The target was bacterioferritin, an iron-storage protein, from Neorickettsia, and the starting design was a 63-residue minibinder. Structures and binding effects alike were computational predictions, with no experimental measurement behind them.

Target sequence: MTTFSSVERLNEALERELLAINQYFIHSKVLKDMGLLNLSEALRSRSIGEMHHADALLERIFSCKGNPKVCYKEMGTCPRSVEKIFEKDRDLELEAISSYRKSIAQFEQNEDFVSSALMRSLLQDEEKHLEWLEQQLSLIQSLGIQQYLVKHG

Starting design: SKKKFSKEEVMDLWLEFIEAVVNGGDADGVRKKLRKFLKKVLNSKDVDPDTLKFARFFLVIIR

The two are predicted to dock like this:
């Protein structure tokens, strides 16, 4: 018999946020190594934002009398292509958005409205992250990578 | 100039720990090194609030 656990759902979100912290930070370092300082700073700032998400989840887990369950996911290789970096980040955001929507529904069904409110806030930020990434990929498509990097690099 | 702890230094050491855990390295040794470093950050003066938050967060997480 499986019972609903707010702590399990919050820990699943925490795992995703830890992966996001790492992925954006590593991608920012690769972009910096490529000399793309503006894009590097954008992704570094994104990683910091994901850390704030993880901190909020940790606080909520403790409020639920739970313990953090930290699972470290393998990131895979980091591409040295701006377009492929953004595609990996877009996929990360798509997976987070899908997961958080399901968690919100489960929290609502089980009357954990405080956790639902937290996850709605995180979902809103992840949708903004996805929008920015899709805009960058669209600009690369329309301008070509060389022109994109001259203006945005 | 005066040495200050930065978010970047905290994150670099955190990534070293994650790589050790994921790739089967000396995760326990890196965890101990990371814990000592995070405690140094928390006891230091002139550290910005966000870096202190990072240090506190990761100290809790690696326990």
């Amino acid at each position: 018999m499986t019972t609903f656990s707010s702590v399990e759902r919050l820990n699943e979100a925490l795992e995703r946020e830890l992966l996001a912290i790492n992925q954006y930070f590593i991608h920012s370092k690769v972009l910096k190594d490529m000399g793309l300082l503006n894009l590097s700073e954008a992704l570094r700032s994104r990683s910091i934002g994901e850390m704030h998400h993880a901190d909020a989840l940790l606080e909520r887990i403790f409020s639920c009398k739970g313990n953090p369950k930290v699972c470290y996911k393998e990131m895979g290789t980091c591409p040295r292509s701006v377009e492929k970096i953004f595609e990996k980040d877009r996929d990360l955001e798509l997976e987070a958005i899908s997961s958080y929507r399901k968690s919100i529904a489960q929290f609502e069904q089980n009357e954990d409205f405080v956790s639902s409110a937290l996850m709605r806030s995180l979902l809103q930020d992840e949708e903004k992250h996805l929008e920015w990434l899709e805009q960058q990929l669209s600009l690369i498509q329309s301008l070509g990578i060389q022109q994109y990097l001259v203006k945005h690099g | 100039s005066k040495k200050k702890f930065s978010k970047e230094e905290v994150m670099d050491l955190w990534l070293e720990f994650i790589e050790a855990v994921v790739n089967g390295g000396d995760a326990d040794g890196v965890r101990k090194k990371l814990r000592k470093f995070l405690k140094k950050v928390l006891n230091s003066k002139d550290v910005d609030p966000d870096t202190l938050k990072f240090a506190r967060f990761f100290l809790v997480i690696i326990r």

The binder lay against a largely helical target surface through its first and third helices. In helix 1, Met11 and Leu15 covered target Phe25, while Glu8 and Asp12 formed salt bridges with target Lys29, Glu8 also reaching Arg44. Binder Trp14 hydrogen-bonded to target Asn22 and joined binder Phe17, Ile18 and Val21 around Tyr72, a target loop residue. In helix 3, Phe54, Phe57, Val60 and Ile61 met a mostly nonpolar target patch that included Leu18, Ile48, Met51, Leu58, Phe62 and Val70.

Each trial mutated the best design so far, called the incumbent, and was compared with it.

## Trial 1: M11Q

M11Q, within the binding region of helix 1, was predicted to strongly disfavor binding. Binder Met11 had rested against target Phe25, whereas the glutamine variant could not be placed reliably on the target. A polar amide may have been a poor substitute for the thioether beside an aromatic ring. The starting design remained the incumbent.

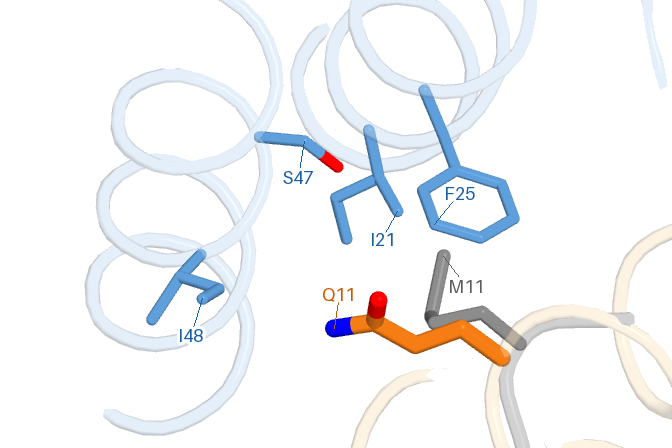
M11Q, laid onto the earlier design's pose, with target Ile21, Phe25, Ser47 and Ile48; in the close-ups, the old side chain is gray, the new one orange and target residues blue. Throughout, dashed lines are the polar contacts of just the one model drawn; only those that persist from model to model count as bonds in the text.

## Trial 2: L15S

Per the model, binding after L15S moved sharply downward. Binder Leu15 had covered target Phe25 and Ile26, and with serine no dependable binding arrangement emerged. Serine was probably too short and polar to shield this hydrophobic pair, and the mutation was dropped.

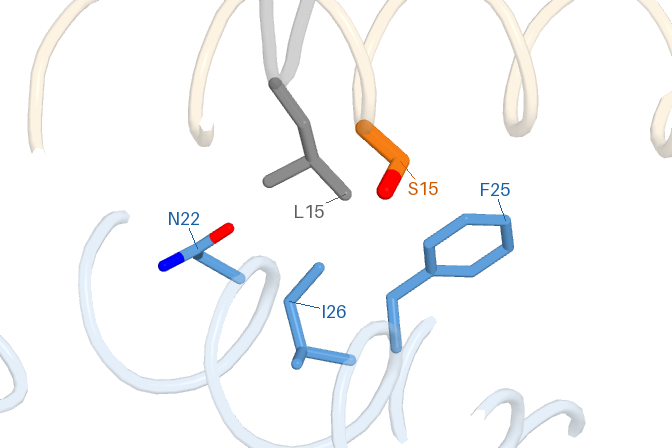
L15S with target Asn22, Phe25 and Ile26.

## Trial 3: V21K

Against the target, V21K made for a much better predicted binder. Lysine leaned on target Tyr72 as valine had, while binder Glu8 gained packing against target Arg44 and binder Phe57 reached target Leu14. Lysine can lay its long aliphatic stem along a ring while keeping its charge in solvent, which may have helped, although the contacts did not fully explain so large a gain. This variant became the incumbent.

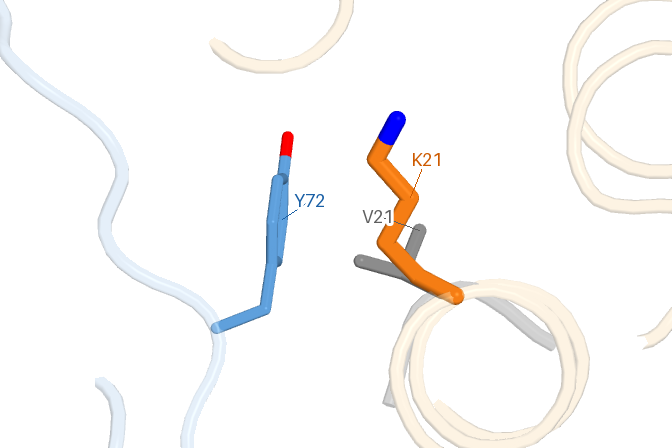
V21K with target Tyr72.

## Trial 4: V22P + K53Q

For the V22P + K53Q variant, computed affinity fell relative to the incumbent. Binder Val22 had by now touched target Tyr72 and Glu74, but proline kept only Glu74. At binder position 53, lysine had rested on target Asp55; glutamine retained that contact, reached Met51 and hydrogen-bonded to His52 and Asp55. Proline may have distorted helix 1, or the positive charge near Asp55 may have been missed. The effects could not be separated, and neither mutation was kept.

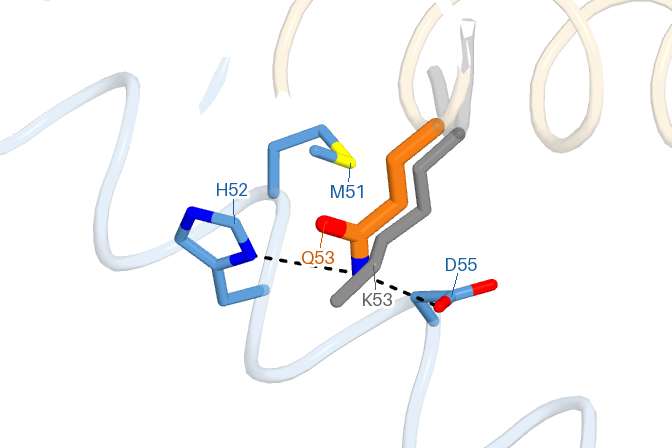
K53Q with target Met51, His52 and Asp55.

## Trial 5: M11Q

M11Q, now combined with binder Lys21, was expected to weaken binding. Methionine had contacted target Ile21 and Phe25; glutamine gave up Ile21, kept Phe25, reached Met51 and hydrogen-bonded to Ser47. Binder Ile61 gained a backbone hydrogen bond to target Tyr72, but the binder's Glu8 lost its salt bridge to target Arg44 and its Phe57 left target Leu14. The new polar bonds apparently did not repay those losses in this background, and the incumbent stood.

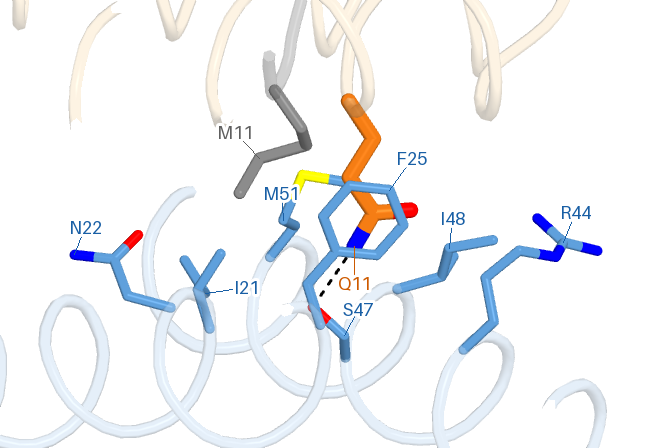
M11Q with target Ile21, Asn22, Phe25, Arg44, Ser47, Ile48 and Met51.

## Trial 6: W14F

Checked in silico, W14F looked like a downgrade. Phenylalanine stayed against target Tyr72 but, lacking the indole NH, could not keep tryptophan's hydrogen bond to target Asn22. Binder Met11 and Phe57 also lost target Ile21 and Leu14, respectively, although binder Ile61 gained a backbone hydrogen bond to Tyr72. Nothing at position 14 replaced the link to Asn22, a possible cause of the decline. Tryptophan was retained.

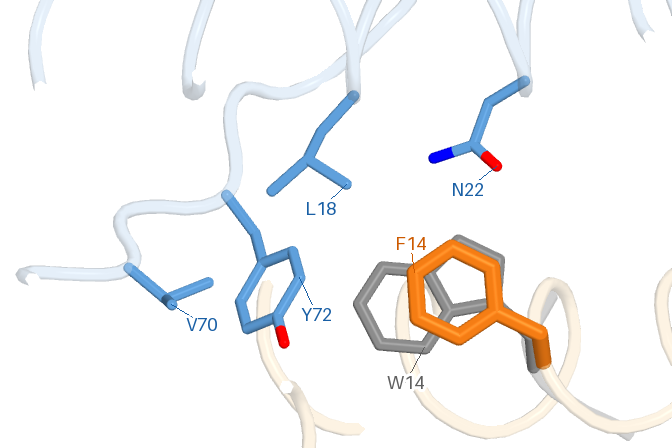
W14F with target Leu18, Asn22, Val70 and Tyr72.

## Trial 7: F17Y

F17Y in helix 1 disfavored binding in the prediction. Binder Phe17 had packed against target Tyr72, whereas tyrosine only grazed it. The added hydroxyl may have displaced the ring without finding a partner of its own. The incumbent was unchanged.

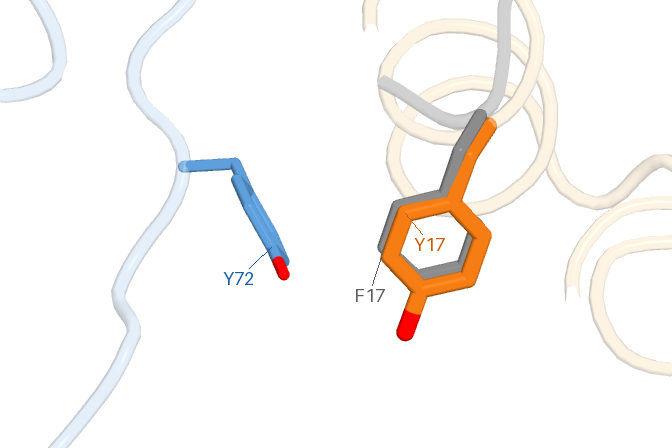
F17Y with target Tyr72.

## Trial 8: I18S

Modelled binding after I18S moved upward. The binder traded isoleucine's contact with target Tyr72 for a serine hydrogen bond to target Asn22. Binder Trp14 also settled against target Leu18 and Asn22, and binder Asp12 against target Phe25, though binder Met11 lost target Ile21. The small hydroxyl side chain plausibly suited the nearby amide while leaving room for the tryptophan. I18S joined V21K in the incumbent.

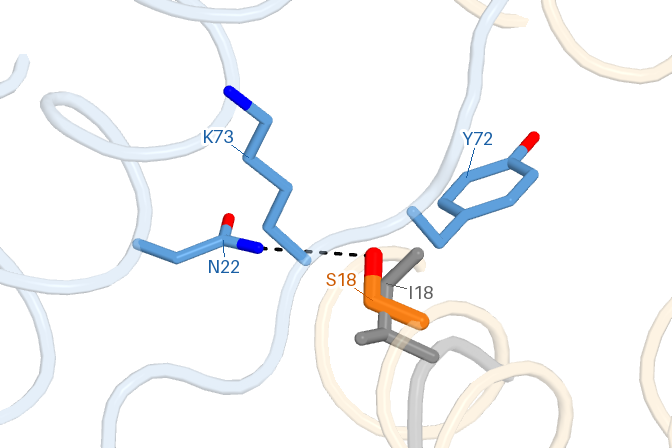
I18S with target Asn22, Tyr72 and Lys73.

## Trial 9: E8D + V22A

E8D + V22A made for a better binder in the model. Aspartate preserved glutamate's packing on target Phe25 and Arg44 and its salt bridge to Arg44. Alanine, like valine, touched target Tyr72, Lys73 and Glu74. Elsewhere, binder Met11 regained target Ile21 and binder Lys53 packed against target His52, while binder Asp12 left Phe25. Shorter side chains may have allowed closer seating, but neither mutation could be credited alone. Both were carried forward.

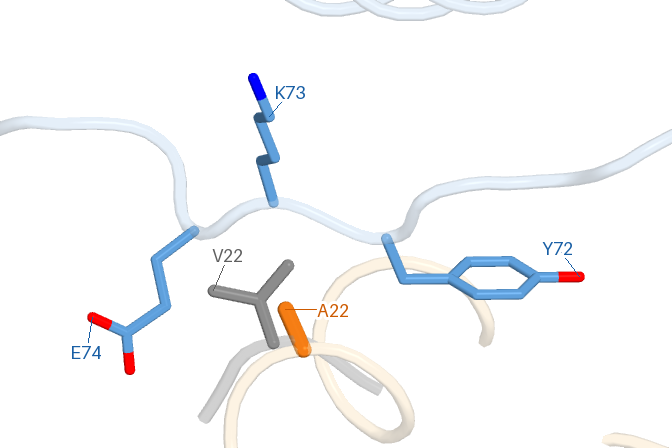
V22A with target Tyr72, Lys73 and Glu74.

## Trial 10: D50M + I62F

For D50M + I62F, predicted affinity fell steeply. Methionine replaced binder Asp50's hydrogen bond to target His52 with simple packing. Binder Ile62 had only brushed target Tyr72, and phenylalanine found no stable partner. Binder Ala22, Lys53 and Phe57 also lost packing against target Lys73, His52 and Leu14, respectively. Either the missing polar bond or the added bulk could have unsettled helix 3, and the pair was discarded.

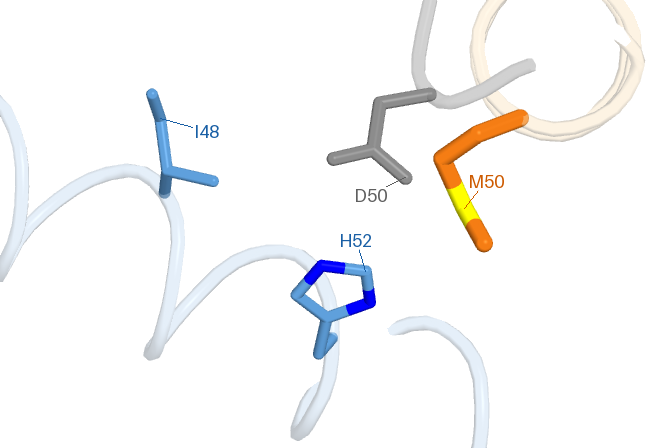
D50M with target Ile48 and His52.

## Trial 11: A22F

A22F was expected to weaken binding. Phenylalanine kept alanine's contacts with target Lys73 and Glu74 but lost Tyr72. Binder Met11 also left target Ile21, and binder Lys53 lost its hydrogen bond to target His52. The ring was probably too bulky to sit close to the target loop, and alanine was retained.

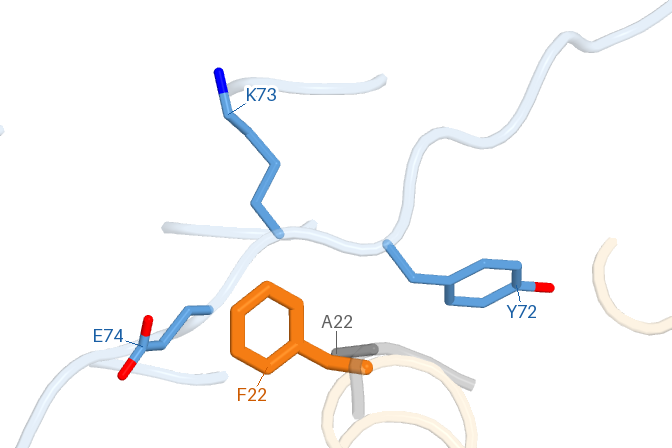
A22F with target Tyr72, Lys73 and Glu74.

## Trial 12: M11Q + W14F

Evaluated in silico, M11Q + W14F looked like a wash. Glutamine again exchanged target Ile21 for Met51 and a hydrogen bond to Ser47, while keeping Phe25. Phenylalanine held target Leu18 and Tyr72 and packed against Asn22 instead of hydrogen-bonding to it. Binder Asp12 gained Phe25, binder Leu15 lost it, and binder Lys53 stopped packing on target His52. Each mutation had been unfavorable earlier, so the newer background or their pairing seemed to buffer them. The incumbent stood.

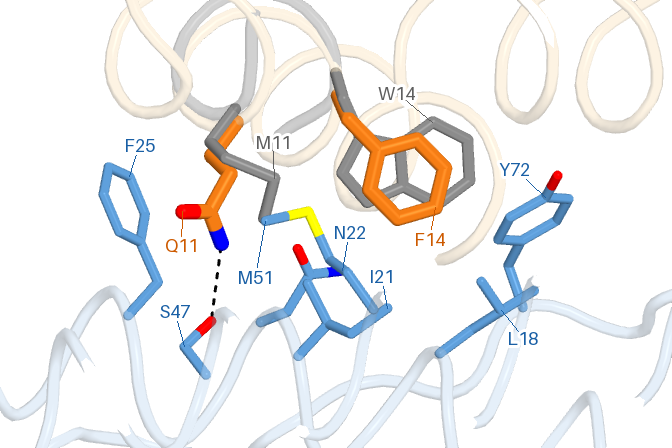
M11Q + W14F with target Leu18, Ile21, Asn22, Phe25, Ser47, Met51 and Tyr72.

## Trial 13: W14F

W14F alone had a roughly neutral influence on predicted binding. Phenylalanine again lost the hydrogen bond but packed against target Leu18, Asn22 and Tyr72. Binder Leu15 shifted from target Phe25 to Met75 and binder Asp12 reached Phe25, while binder Met11 and Lys53 lost packing on target Ile21 and His52. Unlike in trial 6, the incumbent had Ser18 as another partner for Asn22, which may have made the indole dispensable. The mutation was not adopted.

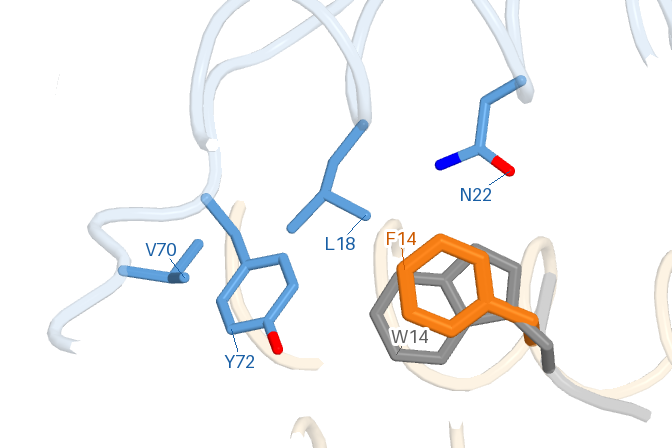
W14F with target Leu18, Asn22, Val70 and Tyr72.

## Trial 14: A22P + I61V

Per the model, binding after A22P + I61V moved far downward. Proline held none of alanine's contacts with target Tyr72, Lys73 and Glu74. Valine, shorter than isoleucine, kept target Val70 but no longer reached Leu18 or Pro68. Both helices thus lost packing, leaving each mutation's share uncertain, and neither was kept.

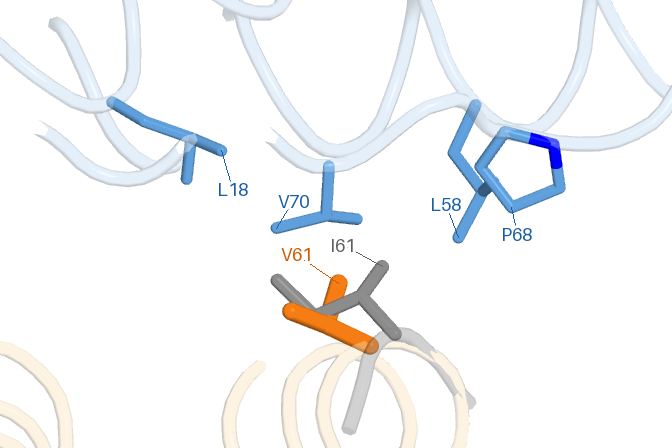
I61V with target Leu18, Leu58, Pro68 and Val70.

## Trial 15: D12Y

D12Y made for an essentially unchanged binder in the computation. Tyrosine gave up aspartate's salt bridge to target Lys29 and lay against Lys29 and Phe25 instead. Binder Asp8 took up a salt bridge to that lysine, which may have offset the loss. The incumbent kept Asp12.

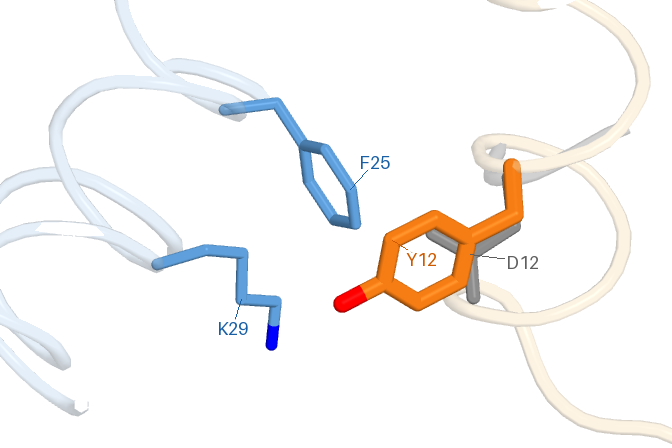
D12Y with target Phe25 and Lys29.

## Trial 16: D8Q + W14N

For D8Q + W14N, modelled affinity fell sharply, and the complex had no reliable geometry. The mutations removed both the binder charge paired with target Arg44 and the ring lying against target Leu18 and Tyr72. Either loss could have been responsible, and the pair was rejected.

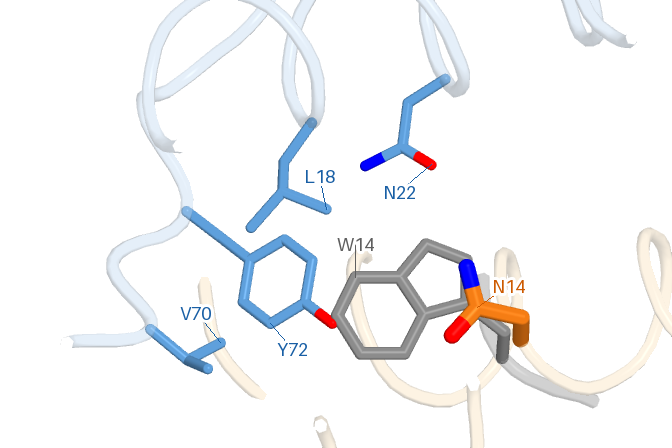
W14N with target Leu18, Asn22, Val70 and Tyr72.

## Trial 17: L15Y

L15Y was expected to leave binding about as it was. Tyrosine kept leucine's contacts with target Asn22 and Ile26 but exchanged Phe25 for Met75. Binder Asp12 reached Phe25, binder Ser18 touched target Tyr72 and binder Glu19 hydrogen-bonded to the Met75 backbone, while binder Met11 lost target Ile21. Unlike serine, tyrosine presumably offered enough nonpolar surface for this site. It did not displace the incumbent.

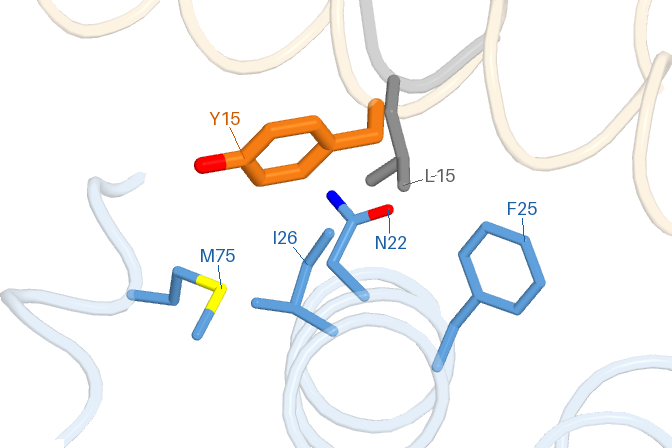
L15Y with target Asn22, Phe25, Ile26 and Met75.

## Trial 18: D12T

Checked in silico, D12T looked like an even trade. Threonine lost the salt bridge to target Lys29 and only skimmed Phe25. Binder Met11 shifted from target Ile21 to Ser47, and binder Leu15 left Phe25. Together with D12Y, this suggested that the salt bridge from position 12 contributed little. The incumbent was retained.

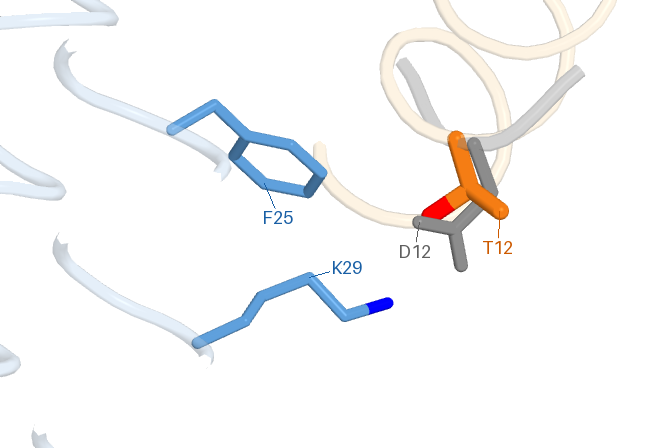
D12T with target Phe25 and Lys29.

## The final design and what the predictions favor

The best design overall came from trial 9 and carried E8D + I18S + V21K + V22A. It was predicted to bind far better than the starting design, with a confidently modelled interface.

Final design: SKKKFSKDEVMDLWLEFSEAKANGGDADGVRKKLRKFLKKVLNSKDVDPDTLKFARFFLVIIR

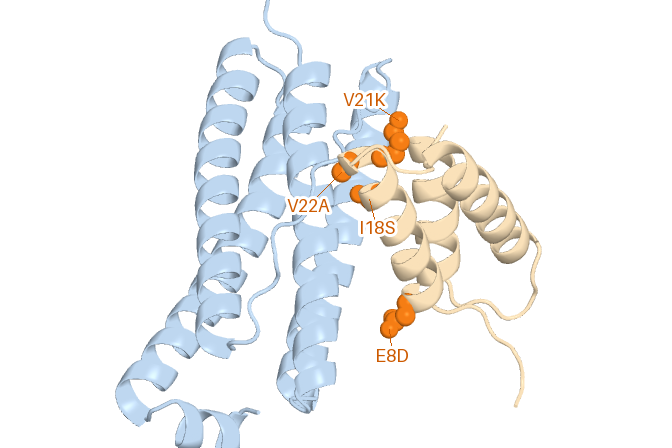
The whole final complex, with the target in pale blue, the binder in pale orange and the side chains that differ from the start as orange spheres.

Around target Tyr72, the predictions favored lysine at binder position 21, phenylalanine over tyrosine at 17, and a small serine at 18 that hydrogen-bonded to target Asn22. Position 14 appeared to need an aromatic ring: tryptophan was the safer choice, and phenylalanine matched it only in the later background. Against the target loop, position 22 suited a small residue such as alanine.

Near target Phe25 and Ile26, the predictions favored a large side chain, leucine or tyrosine, at binder position 15. Methionine was preferred at 11, with glutamine tolerated only alongside W14F in the later background. An acid at position 8 paired with target Arg44, whereas position 12 accepted varied chemistry.

On helix 3, binder Phe54, Phe57, Phe58, Val60 and Ile61 covered the nonpolar patch, and Asp50 and Lys53 hydrogen-bonded to target His52. None was mutated alone, so their individual importance remained an inference.

The predictions argued against serine at binder position 15, tyrosine at 17 and phenylalanine at 22. On the weaker evidence of paired mutations, they also discouraged proline at 22, shortening Ile61, replacing Asp50 with a hydrophobic residue, and giving up the acid at 8 together with the ring at 14.